# Designing a minibinder against a DUF952 protein

The target is a DUF952 domain-containing protein from Bacteroidota.

Target sequence: MDKNIIFHITTAKDWQNALKKGRYSAASLDSEGFIHSSTAEQVTDTANRFFSGQKDLVLLCIDASAIRAPLKYEAPLNHHHANPKETGLYPHIYGVIHLDEVVEVLNFPHDEDELFRLDNIKGITKHL

Starting binder: QSAARRLLRFIRRLIKRVRRAGGGSPYARRILDILYQLFPIVMVAATKEMMEEAKKKKKKKQQ

A model of the two together, with the target as the first chain:
Amino acid sequence: MDKNIIFHITTAKDWQNALKKGRYSAASLDSEGFIHSSTAEQVTDTANRFFSGQKDLVLLCIDASAIRAPLKYEAPLNHHHANPKETGLYPHIYGVIHLDEVVEVLNFPHDEDELFRLDNIKGITKHL
Amino acid sequence: QSAARRLLRFIRRLIKRVRRAGGGSPYARRILDILYQLFPIVMVAATKEMMEEAKKKKKKKQQ
């Protein structure tokens, strides 16, 4: 079975608000036109580059095959800030995420002294 | 693995099956309405459990 899971990092507060509204949106949908997401291979680096030091983060594990919005794999928009070794395409979700498209919500394993860990992400995709 | 997470996966699977098999029939739509009402309730429970586990881990690490 194809287990095409992509990941979106957000706060627990924002996710709880989405549960009340019945769908999830991010500020980037308004400002950039899409919601940022990552593959399993990309998500740890994304967290450490852009979310370092932030607390109460959750990881939305999203079934890419079930997303209603257009999904495009594209290069990062801000290339002059990109890691020079970064060559992958990132999944961009051009619309809101409906709750039934989220297959799992995880505490993103992070403490104030350590980096995010990839091993927890691989274990999750294996079970999905 | 919590009971809420198991139930969440079951509801998601059932939604997929009903959407695939139902073809838009009124019967399938009624079932989907019920499942869509249940899904956020179970997701709230699963989210709360995950957050409580995170608090326990954070507390333990600070000791």

All structures and binding effects here are computed estimates that still need confirming by experiment.

## 1. M43->R + M51->F

What's the effect of these helix 2 mutations on binding?

Negative, by prediction. Binder M43 rests against target W15, L19, V102 and V105, and binder M51 against target A12 and Q16. The variant cannot be placed reliably on the target. Charged arginine probably suits that hydrophobic patch poorly, though either mutation could be responsible. The starting binder remains the template, the best design so far.

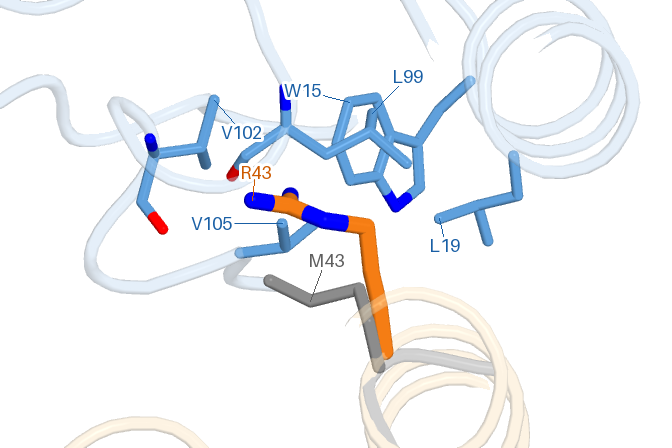
M43->R overlaid on the earlier pose near target W15, L19 and V102, with the old side chain gray, the new orange and target residues blue. In every panel, a dashed line is a polar contact in that particular model; some don't hold up in repeat predictions, and the text doesn't count them.

## 2. I11->T

Is this variant a gain or a loss for binding?

Seemingly a large gain, as modelled. Neither residue at this helix 1 position keeps a target contact. Elsewhere, binder Y36, P40 and E53 gain contacts with target R68, L99 and K122, respectively, while binder M43 and M50 lose some packing. The effect is presumably indirect. I11->T joins the template.

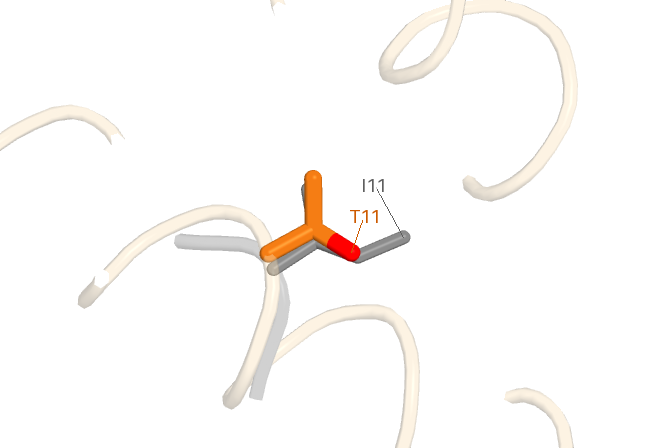
I11->T, with no target residue close enough to draw.

## 3. R19->Q

Is this mutation likely to harm binding?

No, it is predicted to be neutral. On helix 1, binder R19 forms a salt bridge with target D100 but sits near the target's positive R68. Glutamine only grazes D100, so lost attraction and relieved repulsion may cancel. The template keeps R19.

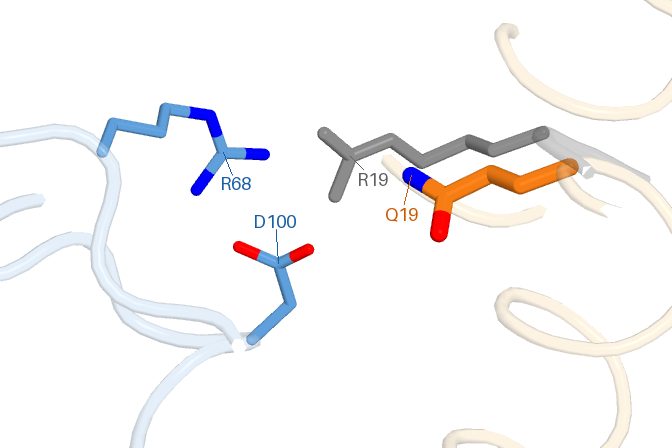
R19->Q beside target R68 and D100.

## 4. P40->A + A46->V + K55->E

True or false: this variant binds less well than the template?

False; it is predicted to bind better. On binder helix 2, A40 touches target L99 more lightly than proline does, V46 newly brushes target E104, and position 55 still has no steady partner. Binder R5 and R9 gain salt bridges to target E104. Removing proline may steady the helix, but no mutation is tested alone. All three carry forward.

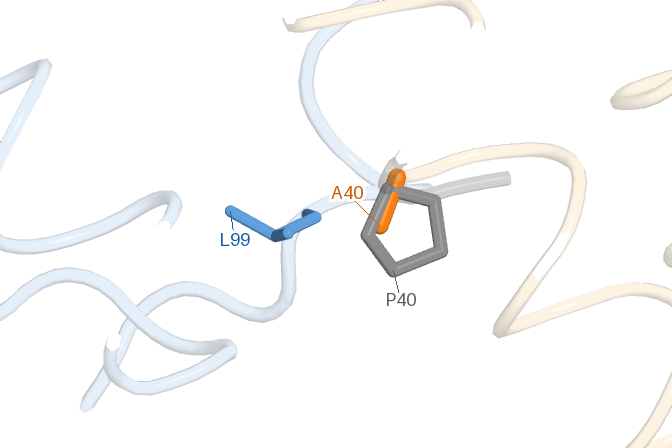
P40->A beside target L99.

## 5. R19->W + M50->F

What happens to binding with this pair?

Predicted binding gets much weaker. Binder R19 lies near target R68, while binder M50, on helix 2, nestles against target V58, V105, L106 and N107. No dependable bound structure emerges. A rigid ring may fit worse than flexible methionine, though tryptophan could also contribute. The template stands.

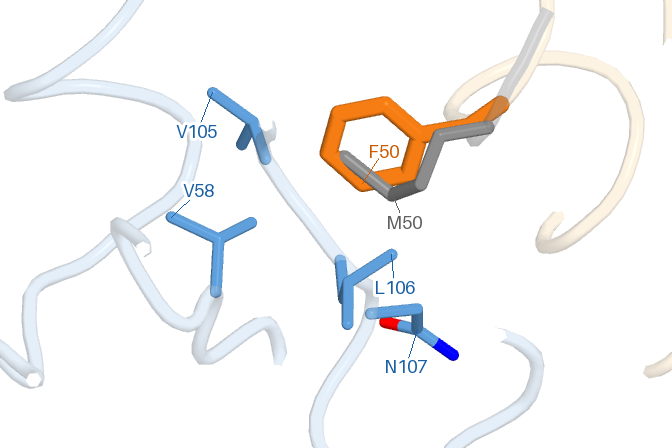
M50->F among target V58, V105, L106 and N107.

## 6. F10->L

Is binding diminished in this variant?

No, computed binding is about the same. Neither side chain at this helix 1 position engages the target steadily, which probably explains the tolerance. The template keeps F10.

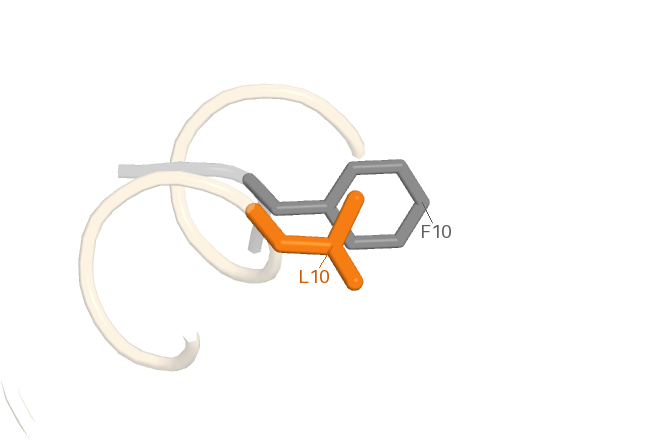
F10->L, with no target residue in drawing range.

## 7. M50->Q

How does this mutation affect binding?

Negatively, by prediction. Glutamine keeps contact with target V105, L106 and N107 and hydrogen-bonds to N107, but loses V58. Binder M43 also loses target V105. The polar bond apparently cannot repay the lost hydrophobic packing, and M50 stays.

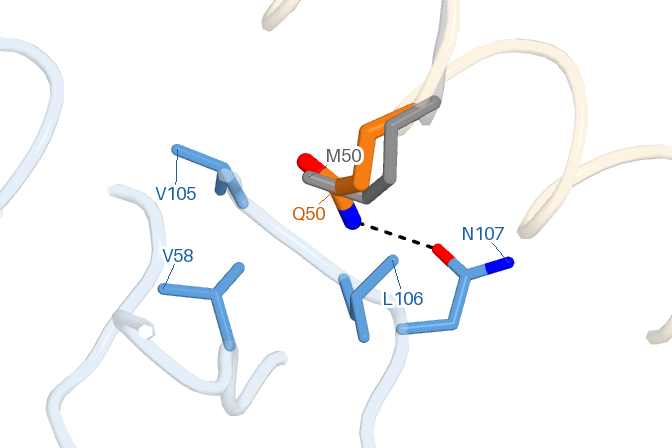
M50->Q among target V58, V105, L106 and N107.

## 8. R29->K

Would you call this variant a gain or a loss?

Seemingly neither; the prediction is a wash. This helix 2 position stays positive and has no lasting target contact either way. The template is unchanged.

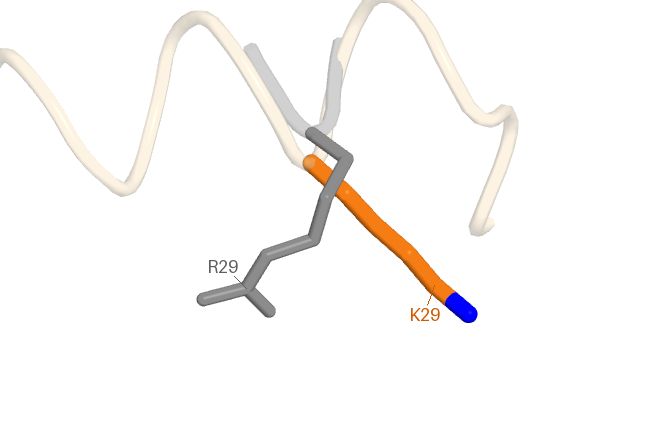
R29->K, with no target residue near enough to show.

## 9. M43->V

Is this mutation likely to be harmful?

Yes, it is predicted to be very harmful. Methionine spans target W15, L19, V102 and V105, whereas the valine variant finds no convincing placement. Valine is hydrophobic but short and branched, suggesting that this patch needs reach as well. M43 stays.

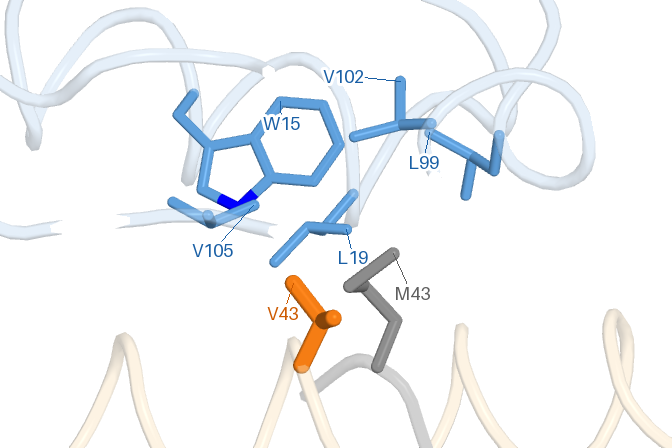
M43->V facing target W15, L19, V102 and V105.

## 10. M50->K

True or false: this variant no longer binds as well as the template?

True, it is expected to bind far less well. Methionine's packing against target V58 and V105 to N107 gives way to an uncertain arrangement. Lysine is similarly long and flexible, so the cost of burying its charge is the likely cause, consistent with uncharged glutamine's milder loss. M50 stays.

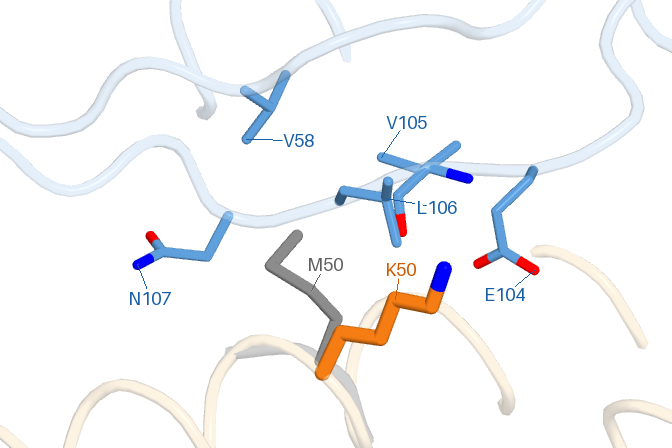
M50->K overlaid on the earlier pose near target V58 and E104 to N107.

## 11. A3->E

What happens to binding if we go with this mutation?

Nothing really; the prediction is roughly unchanged. Neither residue, early in helix 1, holds a target contact, although binder R9 loses its salt bridge to target E104. The template keeps A3.

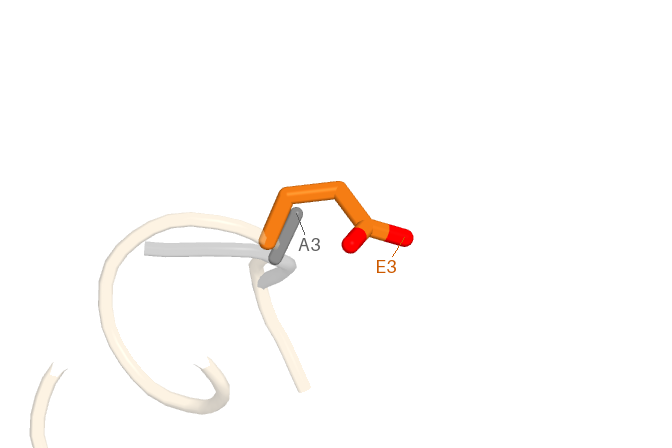
A3->E, with no target residue close enough to appear.

## 12. L8->P + I15->K + F39->Y

Is binding diminished in this variant?

Yes, greatly, as computed. In the template, helix 1 residues L8 and I15 respectively graze target V103 and lean on target D100, while helix 2's F39 covers target L99 and D100. The variant has no trustworthy bound position. Proline may break helix 1, but the mutations' effects cannot be separated. None is kept.

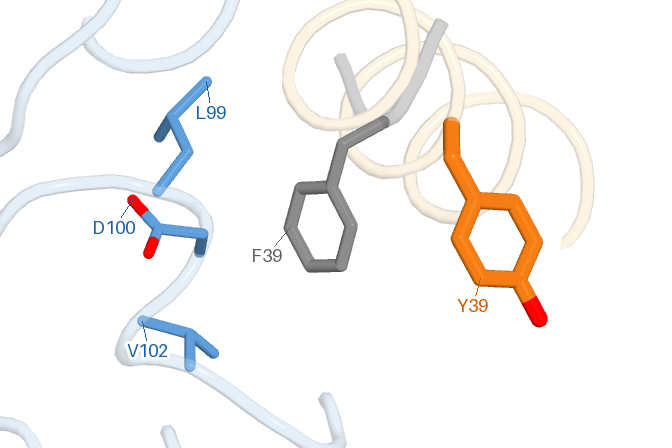
F39->Y overlaid on the earlier pose near target L99, D100 and V102.

## 13. Y36->E + F39->L + V44->I

What's the effect of these helix 2 mutations on binding?

Strongly negative, by prediction. Binder Y36 hydrogen-bonds to target R68 and lies against target D100; glutamate does neither, perhaps repelled by D100. Binder L39 and I44 retain their predecessors' partners, target L99 and D100 for one and L19 for the other. This points to position 36 without proving it. The template stands.

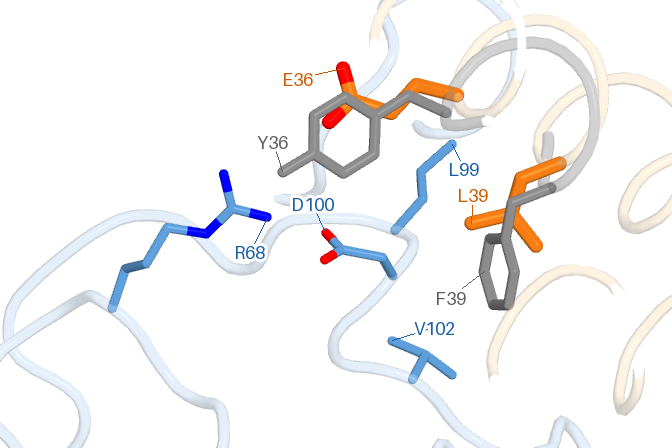
F39->L and Y36->E near target R68, L99 and D100.

## 14. R12->A + K57->E

In your view, is this variant a gain or a loss?

Seemingly a gain, as modelled. On helix 1, alanine gives up arginine's salt bridge to target D63 and hydrogen bond to the D100 backbone. On helix 2, binder E57 newly skims target K122. However, binder K16 gains contacts with target S65 and A66, and binder R9 with target V103. A smaller residue may let helix 1 settle better, though neither mutation is isolated. Both enter the template.

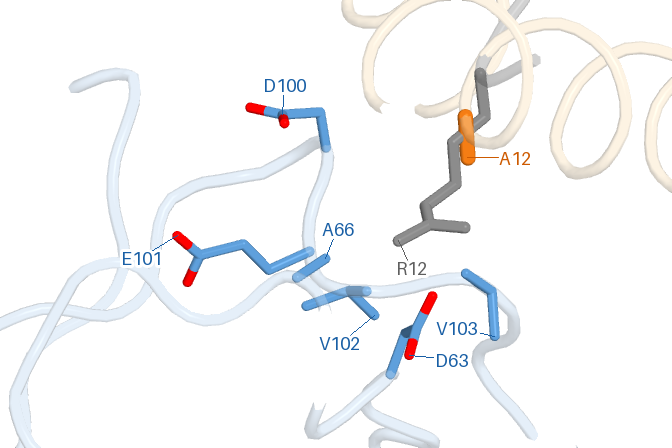
R12->A near target D63, A66, D100 and V103.

## 15. L8->F + R19->S

Is this pair likely to harm binding?

Yes, severe harm is predicted. Binder L8 lightly touches target V102 to E104, and binder R19 now lies against target R68 and hydrogen-bonds to the A66 backbone. The variant's placement is unreliable. Crowding at position 8 or lost reach at 19 could explain this. Neither mutation is kept.

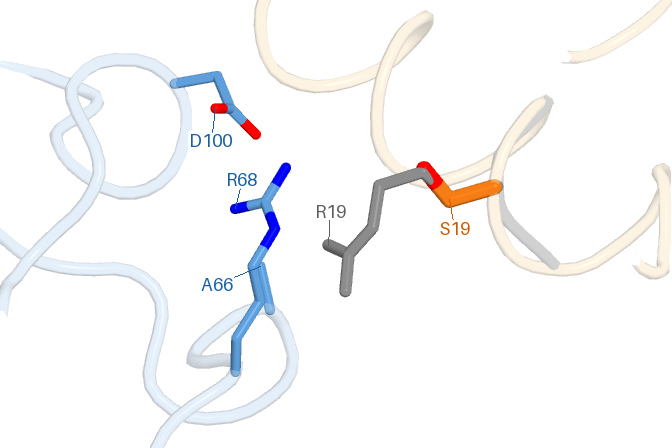
R19->S overlaid on the earlier pose near target A66, R68 and D100.

## 16. F39->Y + K58->F

True or false: this variant binds less well than the template?

True, according to the prediction. Tyrosine keeps the packing against target L99 and D100 and adds a hydrogen bond to the V102 backbone. However, replacing K58, late in helix 2, removes a salt bridge to target D56, and binder R9 loses target V103 and E104. These losses may outweigh the new bond. The template stands.

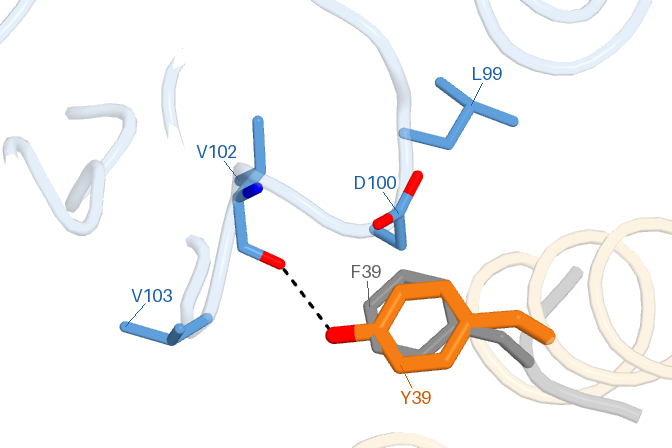
F39->Y beside target L99, D100, V102 and V103.

## 17. A12->S + R19->W + A54->L

What happens to binding with these mutations?

It is predicted to weaken sharply. Binder S12, like alanine, only skims target D100 and V103, and helix 2's L54 trades a faint touch on target N107 for packing against D56. Tryptophan loses arginine's contacts with target A66 and R68, and binder I15 and K16 also lose contacts. Helix 1 plausibly loosens, though no single cause is established. Nothing carries forward.

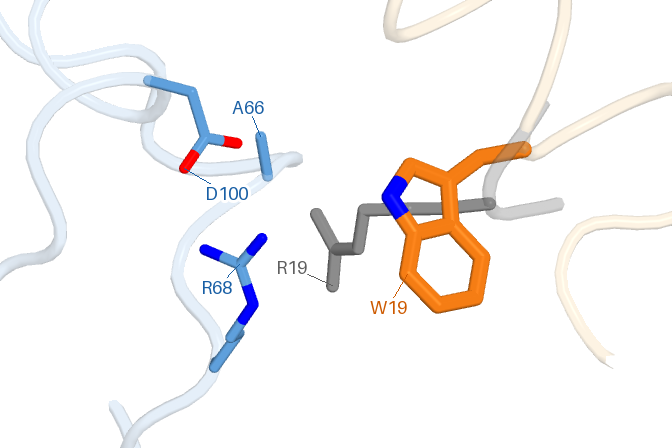
R19->W near target A66, R68 and D100.

## 18. Q1->W + K16->H + R20->H

Is binding diminished in this variant?

Yes, computed binding falls greatly. At the binder's N-terminus, tryptophan expands a slight touch on target K126 into packing against E104, G123 and K126. But the helix 1 histidines lose K16's contacts with target D63, S65 and A66 and R20's hydrogen bond to the target S65 backbone. Histidine, shorter and mostly uncharged, probably cannot replace them. The template stands.

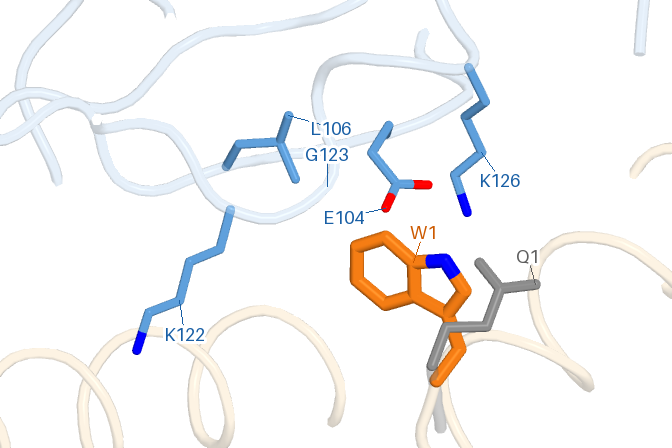
Q1->W near target E104, G123 and K126.

## What this target wants from a binder

The best design is variant 14, carrying I11->T + R12->A + P40->A + A46->V + K55->E + K57->E. It is predicted to bind far better than the start, with a confidently modelled interface.

Final binder: QSAARRLLRFTARLIKRVRRAGGGSPYARRILDILYQLFAIVMVAVTKEMMEEAEKEKKKKQQ

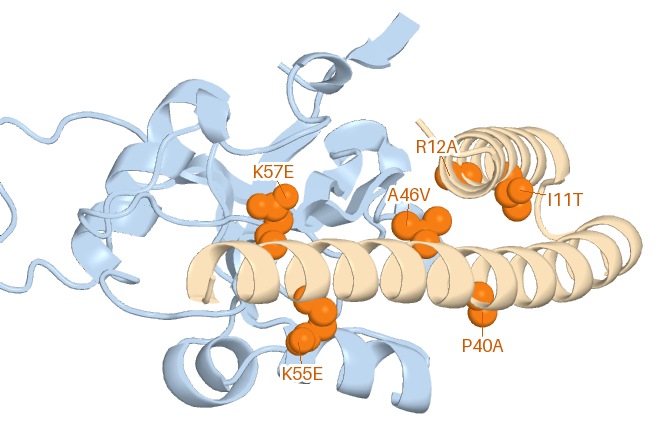
The final complex, with the target pale blue, the binder pale orange and side chains that differ from the start as orange spheres.

On binder helix 2, the predictions favor long, flexible, hydrophobic side chains at two positions: M43 against target W15, L19, V102 and V105, and M50 against target V58 and V105 to N107. Single mutations support both. Binder Y36, F39, T47 and M51 extend this face, and K58 pairs with target D56.

On helix 1, they favor long, positive hydrogen-bond donors: R5 and R9 at target E104, K16 at target D63, and R19 and R20 at the target's A66 and S65 backbone. This rests on contacts and combined mutations, as does the preference for alanine at binder positions 12 and 40. Threonine at 11 is favored on its own, without a steady target contact.

The predictions argue against a short, branched residue at binder position 43 and polar or charged residues at 50. Less certainly, they discourage proline within the helices and giving up binder K16, R19, R20, Y36 or K58 for new contacts elsewhere.